# Tuning a minibinder against a blue copper domain

A histidine sits beside the leucine, valine and methionine of a patch of loops on a bacterial blue (type 1) copper domain-containing protein. That patch was the target of a 68-residue helical minibinder.

Target sequence: MKSNLKSLMVLTGMFVLPAFIGCQSQNEQTAAEPTAETETAAEPEQQQTTGPKTDTVVIYQMQFQPANLTVNKGDTVVWINKDLVAHNVTEDPAGSVKSDTLNTGDSFKLVPDHSFNYICSIHPTMKAQLTVNE

Starting binder: DALNAFKKMSREEKLEYMRGMIEEAKRYGALPADIKAFERRLRALERGKVKDYENLFMQLVRMLEALQ

Predicted starting complex, target first:
């Protein structure tokens, strides 16, 4: 057990410096300002008004999950295809939102500027709705 | 329900059932690229490279629902 751990540590030693090199970039900054920003922003007074968020829609089993998502203006939405078949995100009725084809593991990111209904145009019975709170 | 019935099948029954589902999807006009993706996963299950029988089954169920 311990030898396995030691071997793992050696192998991941470079990974354990994840920031490692991050070559990139790591994260000495994280060390230098160990949350310096967080300690000022850690005040609960901002209990609900943190900065923009990222919300995820998983495309799985021929469905958008969740099929109904509400976000705030400025948030990022990420669709990720977990299905074996390809999908897309296409505003319906037609509008400005149209992703490329998403193969398994592909994602599409958007900072939406309006609410819209959408489908997969490859499989049009797949329907969903995105609502943007102003 | 269909998933519980599928889970009770033997490995060989599961594989044969899903072969039939792929053929049904072809009959209802599934896209060739979708069929190819399902066939590739079925072959991986047959070869033992993956073990997620229920994942392919449910995707085939949803595909057949979407085609009908």
């Amino acid at each position: 057990m311990k030898s396995n751990l030691k071997s793992l540590m050696v192998l991941t030693g470079m990974f354990v410096l994840p920031a490692f090199i991050g070559c990139q970039s790591q994260n000495e900054q994280t060390a230098a300002e160990p949350t310096a920003e967080t300690e000022t922003a850690a005040e609960p007074e901002q209990q609900q008004t943190t900065g923009p968020k990222t919300d995820t829609v998983v495309i799985y089993q021929m469905q958008f999950q969740p099929a109904n998502l509400t976000v705030n203006k400025g948030d990022t939405v990420v669709w990720i295809n977990k299905d074996l078949v390809a999908h897309n995100v296409t505003e319906d009725p037609a509008g400005s939102v149209k992703s490329d084809t998403l193969n398994t593991g592909d994602s599409f990111k958007l900072v939406p500027d309006h609410s819209f209904n959408y489908i997969c145009s490859i499989h049009p019975t797949m329907k969903a709705q995105l609502t943007v709170n102003e | 329900d269909a998933l519980n019935a599928f889970k009770k099948m033997s490995r060989e029954e599961k594989l044969e059932y899903m072969r039939g589902m792929i053929e049904e999807a072809k009959r209802y006009g599934a896209l060739p690229a979708d069929i190819k993706a399902f066939e590739r996963r079925l072959r991986a299950l047959e070869r033992g490279k993956v073990k997620d029988y229920e994942n392919l089954f449910m995707q085939l169920v949803r595909m057949l629902e979407a085609l009908q």

Every structure and binding effect described here was computed, and none was measured.

Initially, the binder's third helix met target L84, V85 and H123, while its fourth met target Y60, Q61, M62, D83 and L84. Each mutant was built on, and compared with, the best design so far, called the baseline.

## 1. D34->A

The D34->A mutant underperformed in silico. Binder D34 had rested against target V85 and hydrogen-bonded to target H123. Alanine's side chain cannot accept that bond, which may be why the mutant had no reliably predicted binding mode.

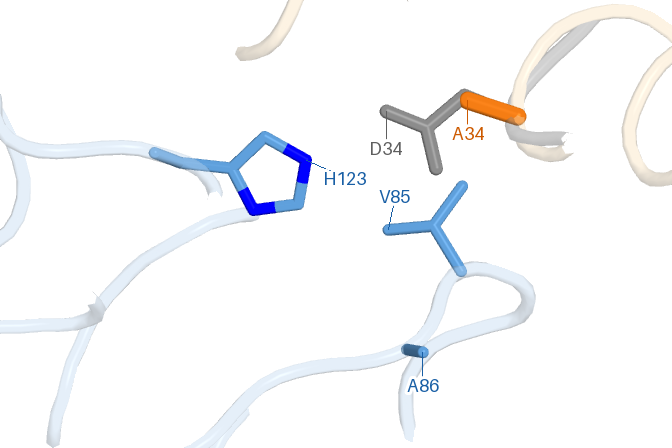
D34->A near target V85 and H123, with the old side chain gray, the new one orange and target residues blue. These views use one predicted model apiece and draw its polar contacts as dashes; the discussion ignores those that don't recur across predictions.

## 2. A37->E and L56->F

Together, A37->E and L56->F underperformed. Binder A37 in helix 3 had grazed target L84 and V85, and L56 in helix 4 had grazed L84. Charge or extra bulk could disturb this nonpolar edge, but the mutant's placement was too uncertain to tell.

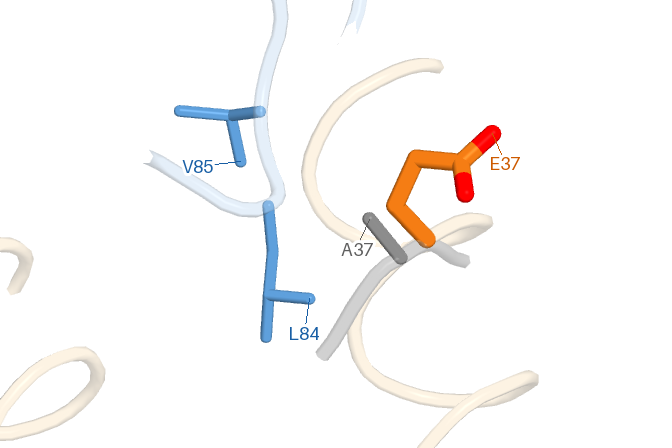
A37->E beside target L84 and V85.

## 3. F38->W and R62->K

Combining F38->W with R62->K gave a mutant that underperformed. Binder F38 had packed against target V85, and R62 against target Q61 and M62. Tryptophan needs more room, and lysine lacks arginine's flat tip. Either might explain why no dependable complex emerged.

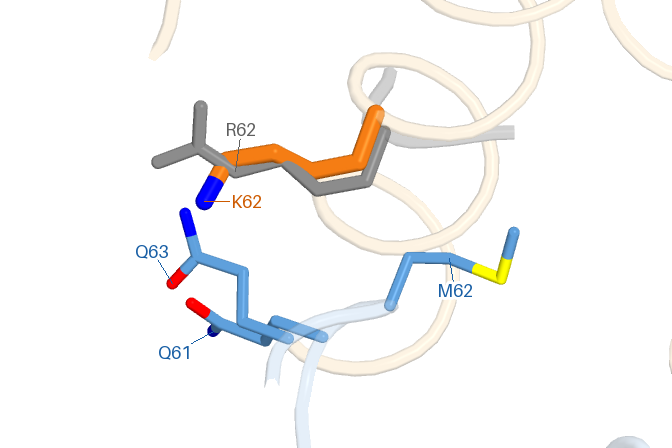
R62->K near target Q61, M62 and Q63.

## 4. A37->D and L56->V

A37->D with L56->V underperformed in silico, leaving the docking unresolved. Both binder positions had bordered target L84. Aspartate would bring charge to that greasy side chain, while valine shortens the reach, and both suit helices less well than the originals.

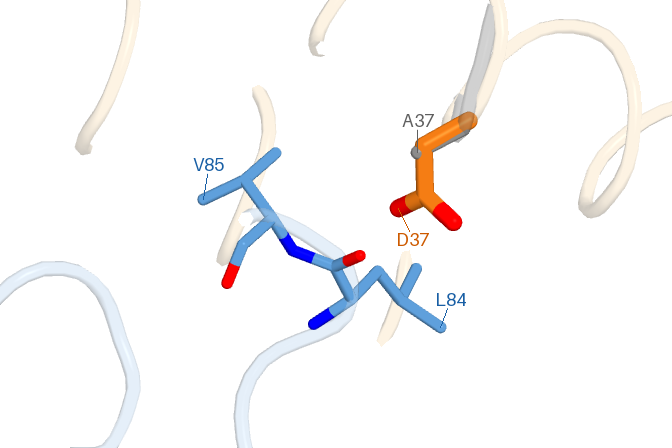
A37->D beside target L84 and V85.

## 5. F38->S and Q59->K

The mutant carrying F38->S and Q59->K underperformed and could not be placed with confidence. Serine removed the ring that had covered target V85. Lysine replaced a helix 4 glutamine that had lain against target D83 and L84 and hydrogen-bonded to the L84 backbone. Either change could have been responsible.

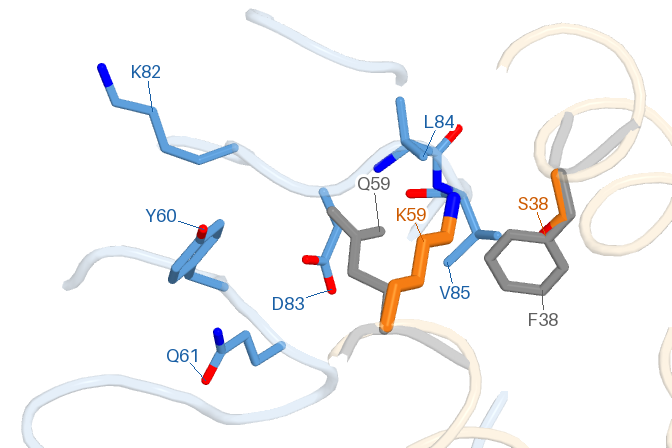
Q59->K and F38->S near target Q61, D83, L84 and V85.

## 6. M63->R

On its own, M63->R underperformed. Binder M63 in helix 4 had nestled against target M62, a pairing of flexible, nonpolar side chains. Burying a charge there is probably costly, although the new arrangement remained uncertain.

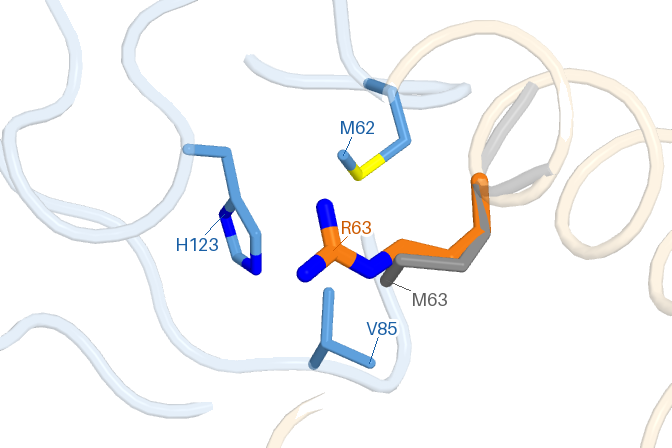
M63->R near target M62, V85 and H123.

## 7. M63->L and A66->N

Pairing M63->L with A66->N underperformed, with no trustworthy orientation. Leucine kept the nonpolar character facing target M62 but added a branch. Asparagine put a polar group where binder A66 had brushed target M62 and T125. Shape may matter here, though neither mutation was isolated.

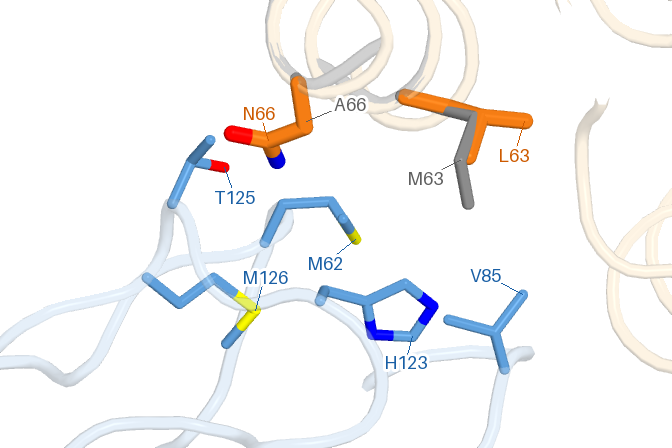
M63->L and A66->N near target M62, H123 and T125.

## 8. D34->N and F38->S

D34->N plus F38->S underperformed in silico, and its binding mode was unclear. Both original binder residues had touched target V85. Asparagine could in principle still bond to target H123, but it lacks aspartate's charge, and serine offers little nonpolar surface. The two effects could not be separated.

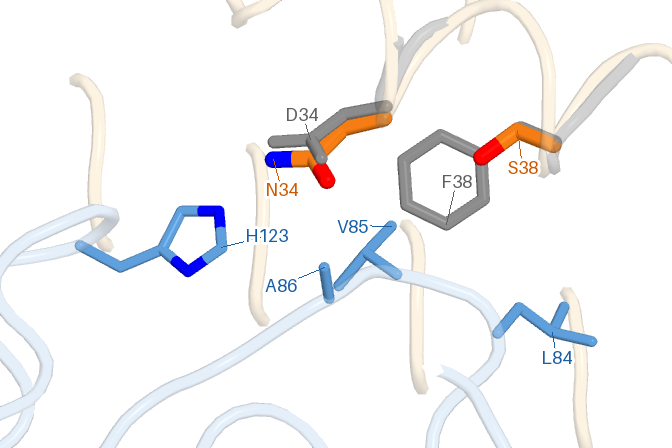
D34->N and F38->S near target L84, V85 and H123.

## 9. L31->F

The L31->F mutant underperformed. Binder L31, in the loop before helix 3, had made only glancing contact with target I122. A rigid ring may fit that loop poorly, but there was no reliable complex to check.

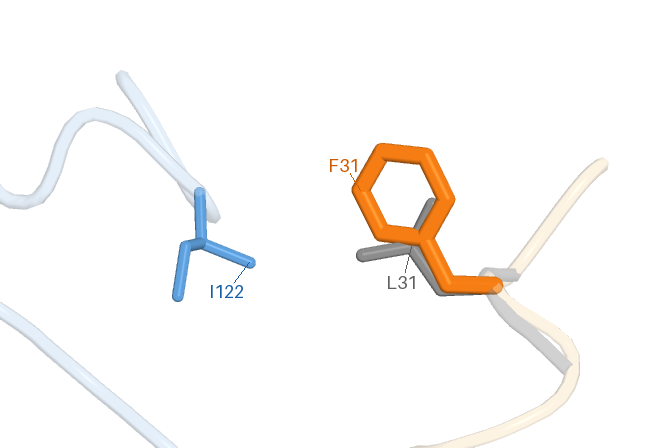
L31->F beside target I122.

## 10. L31->N and A37->Q

With L31->N and A37->Q, the binder underperformed and its position became doubtful. Both mutations put polar amides where nonpolar side chains had skimmed target I122, L84 and V85, plausibly a poor match for those residues.

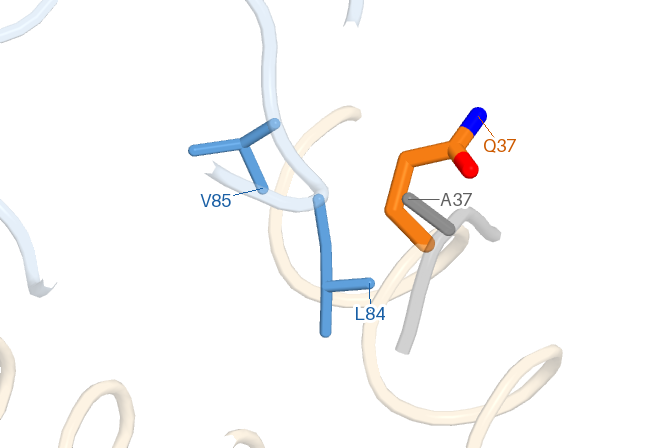
A37->Q beside target L84 and V85.

## 11. L31->W

L31->W underperformed in silico, again without a convincing placement. Like phenylalanine, tryptophan brought no benefit near target I122, suggesting that this binder loop favored leucine's shape over added nonpolar area.

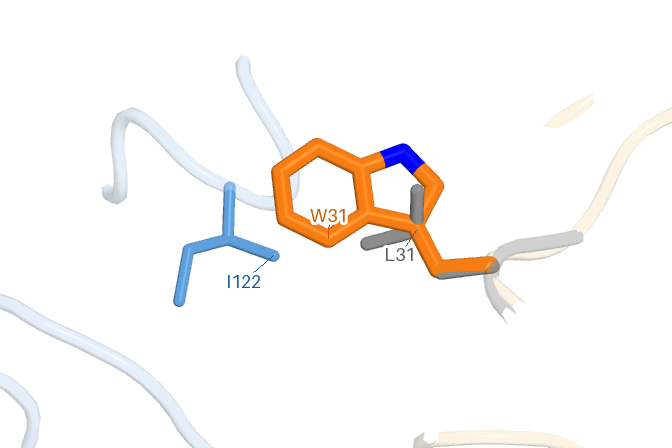
L31->W beside target I122.

## 12. A37->G

The single mutation A37->G underperformed and left the docking uncertain. Glycine removed the methyl group beside target L84 and V85, and it tends to loosen helices. All four replacements for binder A37 had now fared worse, though only this one was tested alone.

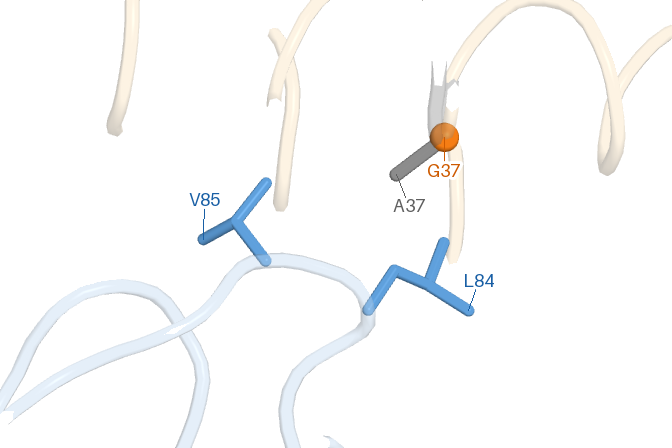
A37->G beside target L84 and V85.

## 13. G20->E

G20->E outperformed the baseline in silico by a large margin and was carried forward. The binder shifted on the target, yet neither residue at this helix 2 position made a lasting contact, so contacts did not explain the gain. Glutamate favors helices much more than glycine does and may have steadied the fold.

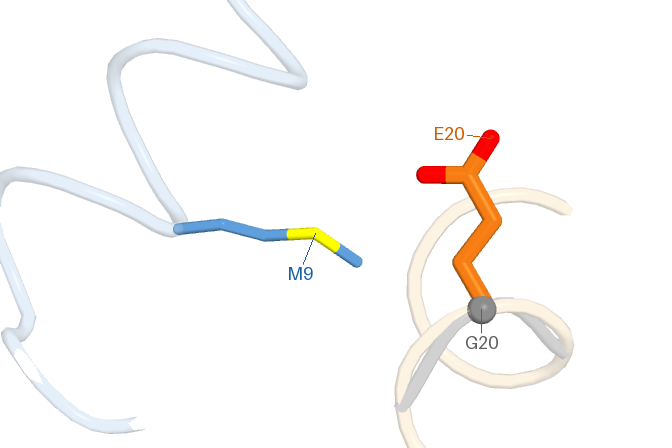
G20->E with target M9.

## 14. Y17->I and E65->M

The Y17->I and E65->M mutant roughly matched the baseline and was not kept. In helix 2, isoleucine packed against target L8 as tyrosine had. In helix 4, methionine reached target F15, where glutamate had had no steady partner. The binder moved, and its R62 gained a hydrogen bond to the target Q61 backbone and packing against target Q63. These extra contacts brought no net benefit.

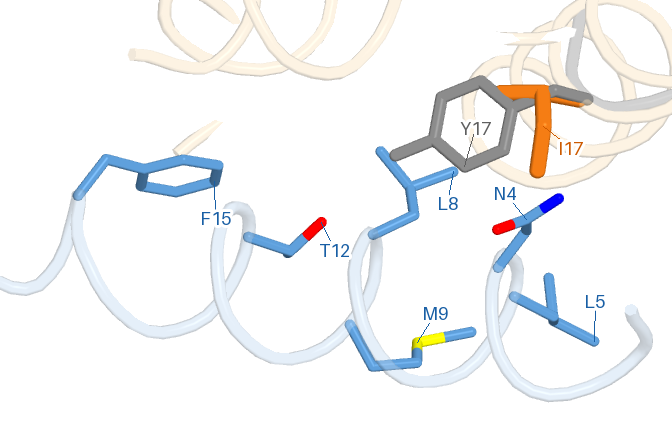
Y17->I near target L5, L8, M9 and F15.

## 15. Y17->L and Q68->L

Y17->L with Q68->L performed about level with the baseline, which stayed in place. Binder L17 preserved the contact with target L8, and the previously unengaged terminal position now brushed target M9. As the binder shifted, its R62 met target Q63, but its N55 lost a hydrogen bond to target Y60. Gains and losses may have cancelled.

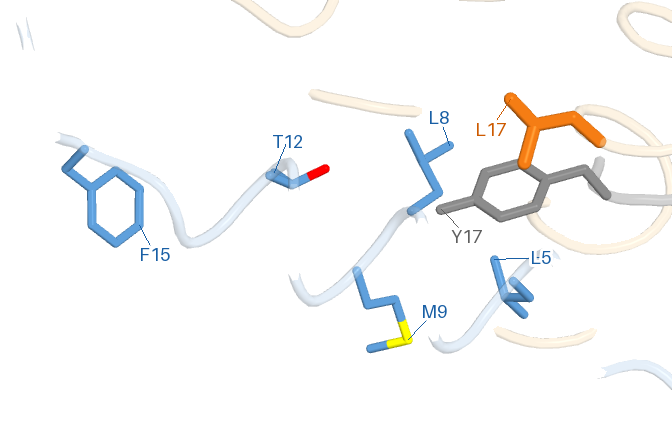
Y17->L near target L5, L8 and M9.

## 16. A2->H and E13->M

A2->H combined with E13->M underperformed in silico. In the shifted complex, binder H2 in helix 1 gained a contact with target G13, while position 13 in helix 2 lost its faint touch on target M1. These small changes did not account for the decline.

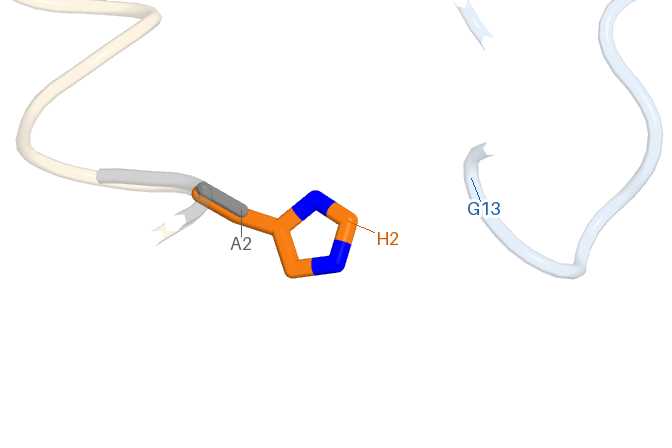
A2->H beside target G13.

## 17. Q59->I and L64->Y

Q59->I together with L64->Y outperformed in silico and became the baseline. Binder I59 gave up glutamine's contact with target D83 and its bond to the L84 backbone, packing instead against target Q61 and L84. Binder Y64 reached target L5, where leucine had had no steady partner.

The binder also repositioned, with its N55 now hydrogen-bonding to target Q61 and its R62 to target Q61 and Q63. Nonpolar packing flanked by new polar bonds plausibly helped, but neither mutation could be credited alone.

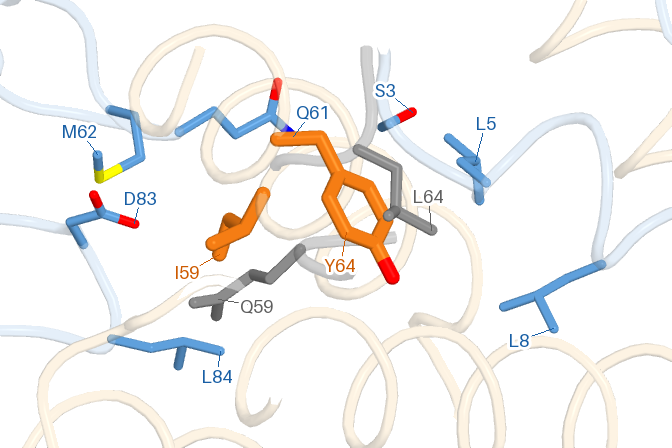
Q59->I and L64->Y near target L5, Q61, D83 and L84.

## 18. Y17->K and V61->L

The Y17->K and V61->L mutant outperformed the baseline and replaced it. Binder Y17 had been lying against target L5 and L8, whereas lysine made no persistent contact in the shifted complex. Binder position 61 in helix 4 had no steady target partner before or after. The gain may have been indirect, since lysine suits an exposed surface and leucine favors helices more than valine does.

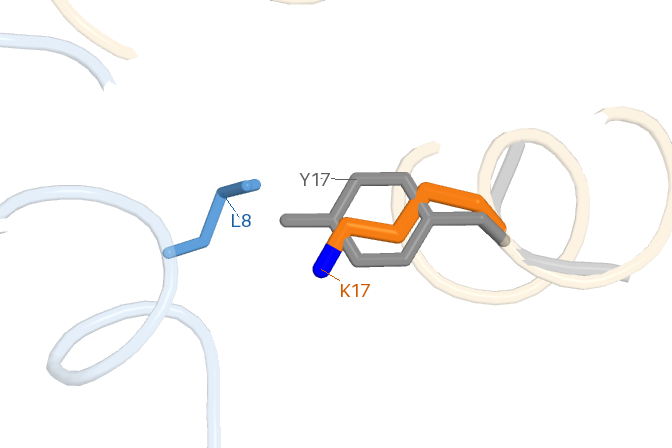
Y17->K near target L8.

## 19. E20->W and Q68->K

E20->W with Q68->K came out about even in silico and was not adopted. The binder moved, but neither position engaged the target steadily before or after. Tryptophan's apparent tolerance at binder position 20 suggested that the earlier gain owed more to replacing glycine than to adding charge.

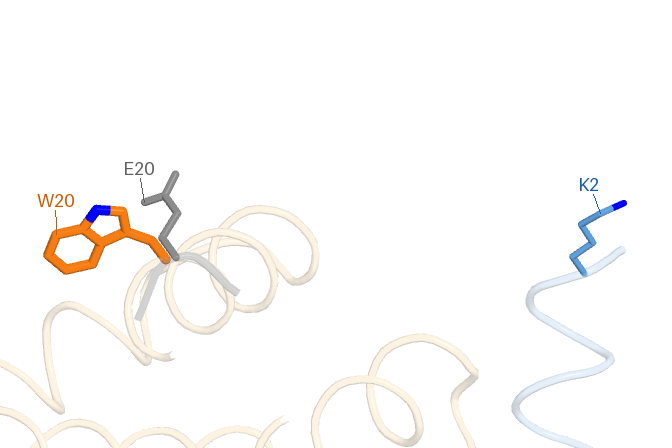
E20->W with target K2.

## What the target wants

The best design came from mutant 18 and far outperformed the start in silico, with a confidently predicted interface. It carried Y17->K, G20->E, Q59->I, V61->L and L64->Y.

Final binder: DALNAFKKMSREEKLEKMREMIEEAKRYGALPADIKAFERRLRALERGKVKDYENLFMILLRMYEALQ

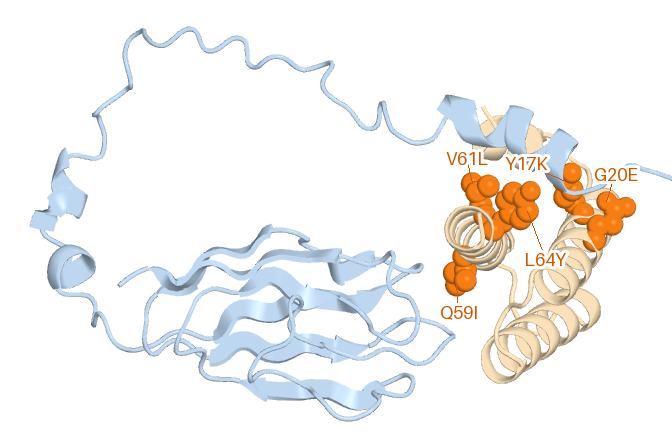
The final complex, with the target pale blue, the binder pale orange and side chains that differ from the start as orange spheres.

On binder helix 3, the predictions favored D34 as a hydrogen-bond partner for target H123, the F38 ring against target V85, and the long R41 side chain along target L84.

On helix 4, they favored nonpolar packing: binder M58 on target Q61, I59 on target Q61 and L84, M63 on target M62, and a small A66 on target T125. Polar side chains completed the interface, with binder N55 bonding to target Y60 and Q61, and binder R62 to target Q61 and Q63. Several of these positions were never varied alone, so their preferences remain tentative.

The predictions disfavored alanine at binder position 34, arginine at 63, aromatic rings at 31, and glycine at helical positions 20 and 37. Mutants that added contacts with the target's N-terminal stretch gave no consistent benefit, while the largest predicted gain came from a binder position with no steady target contact.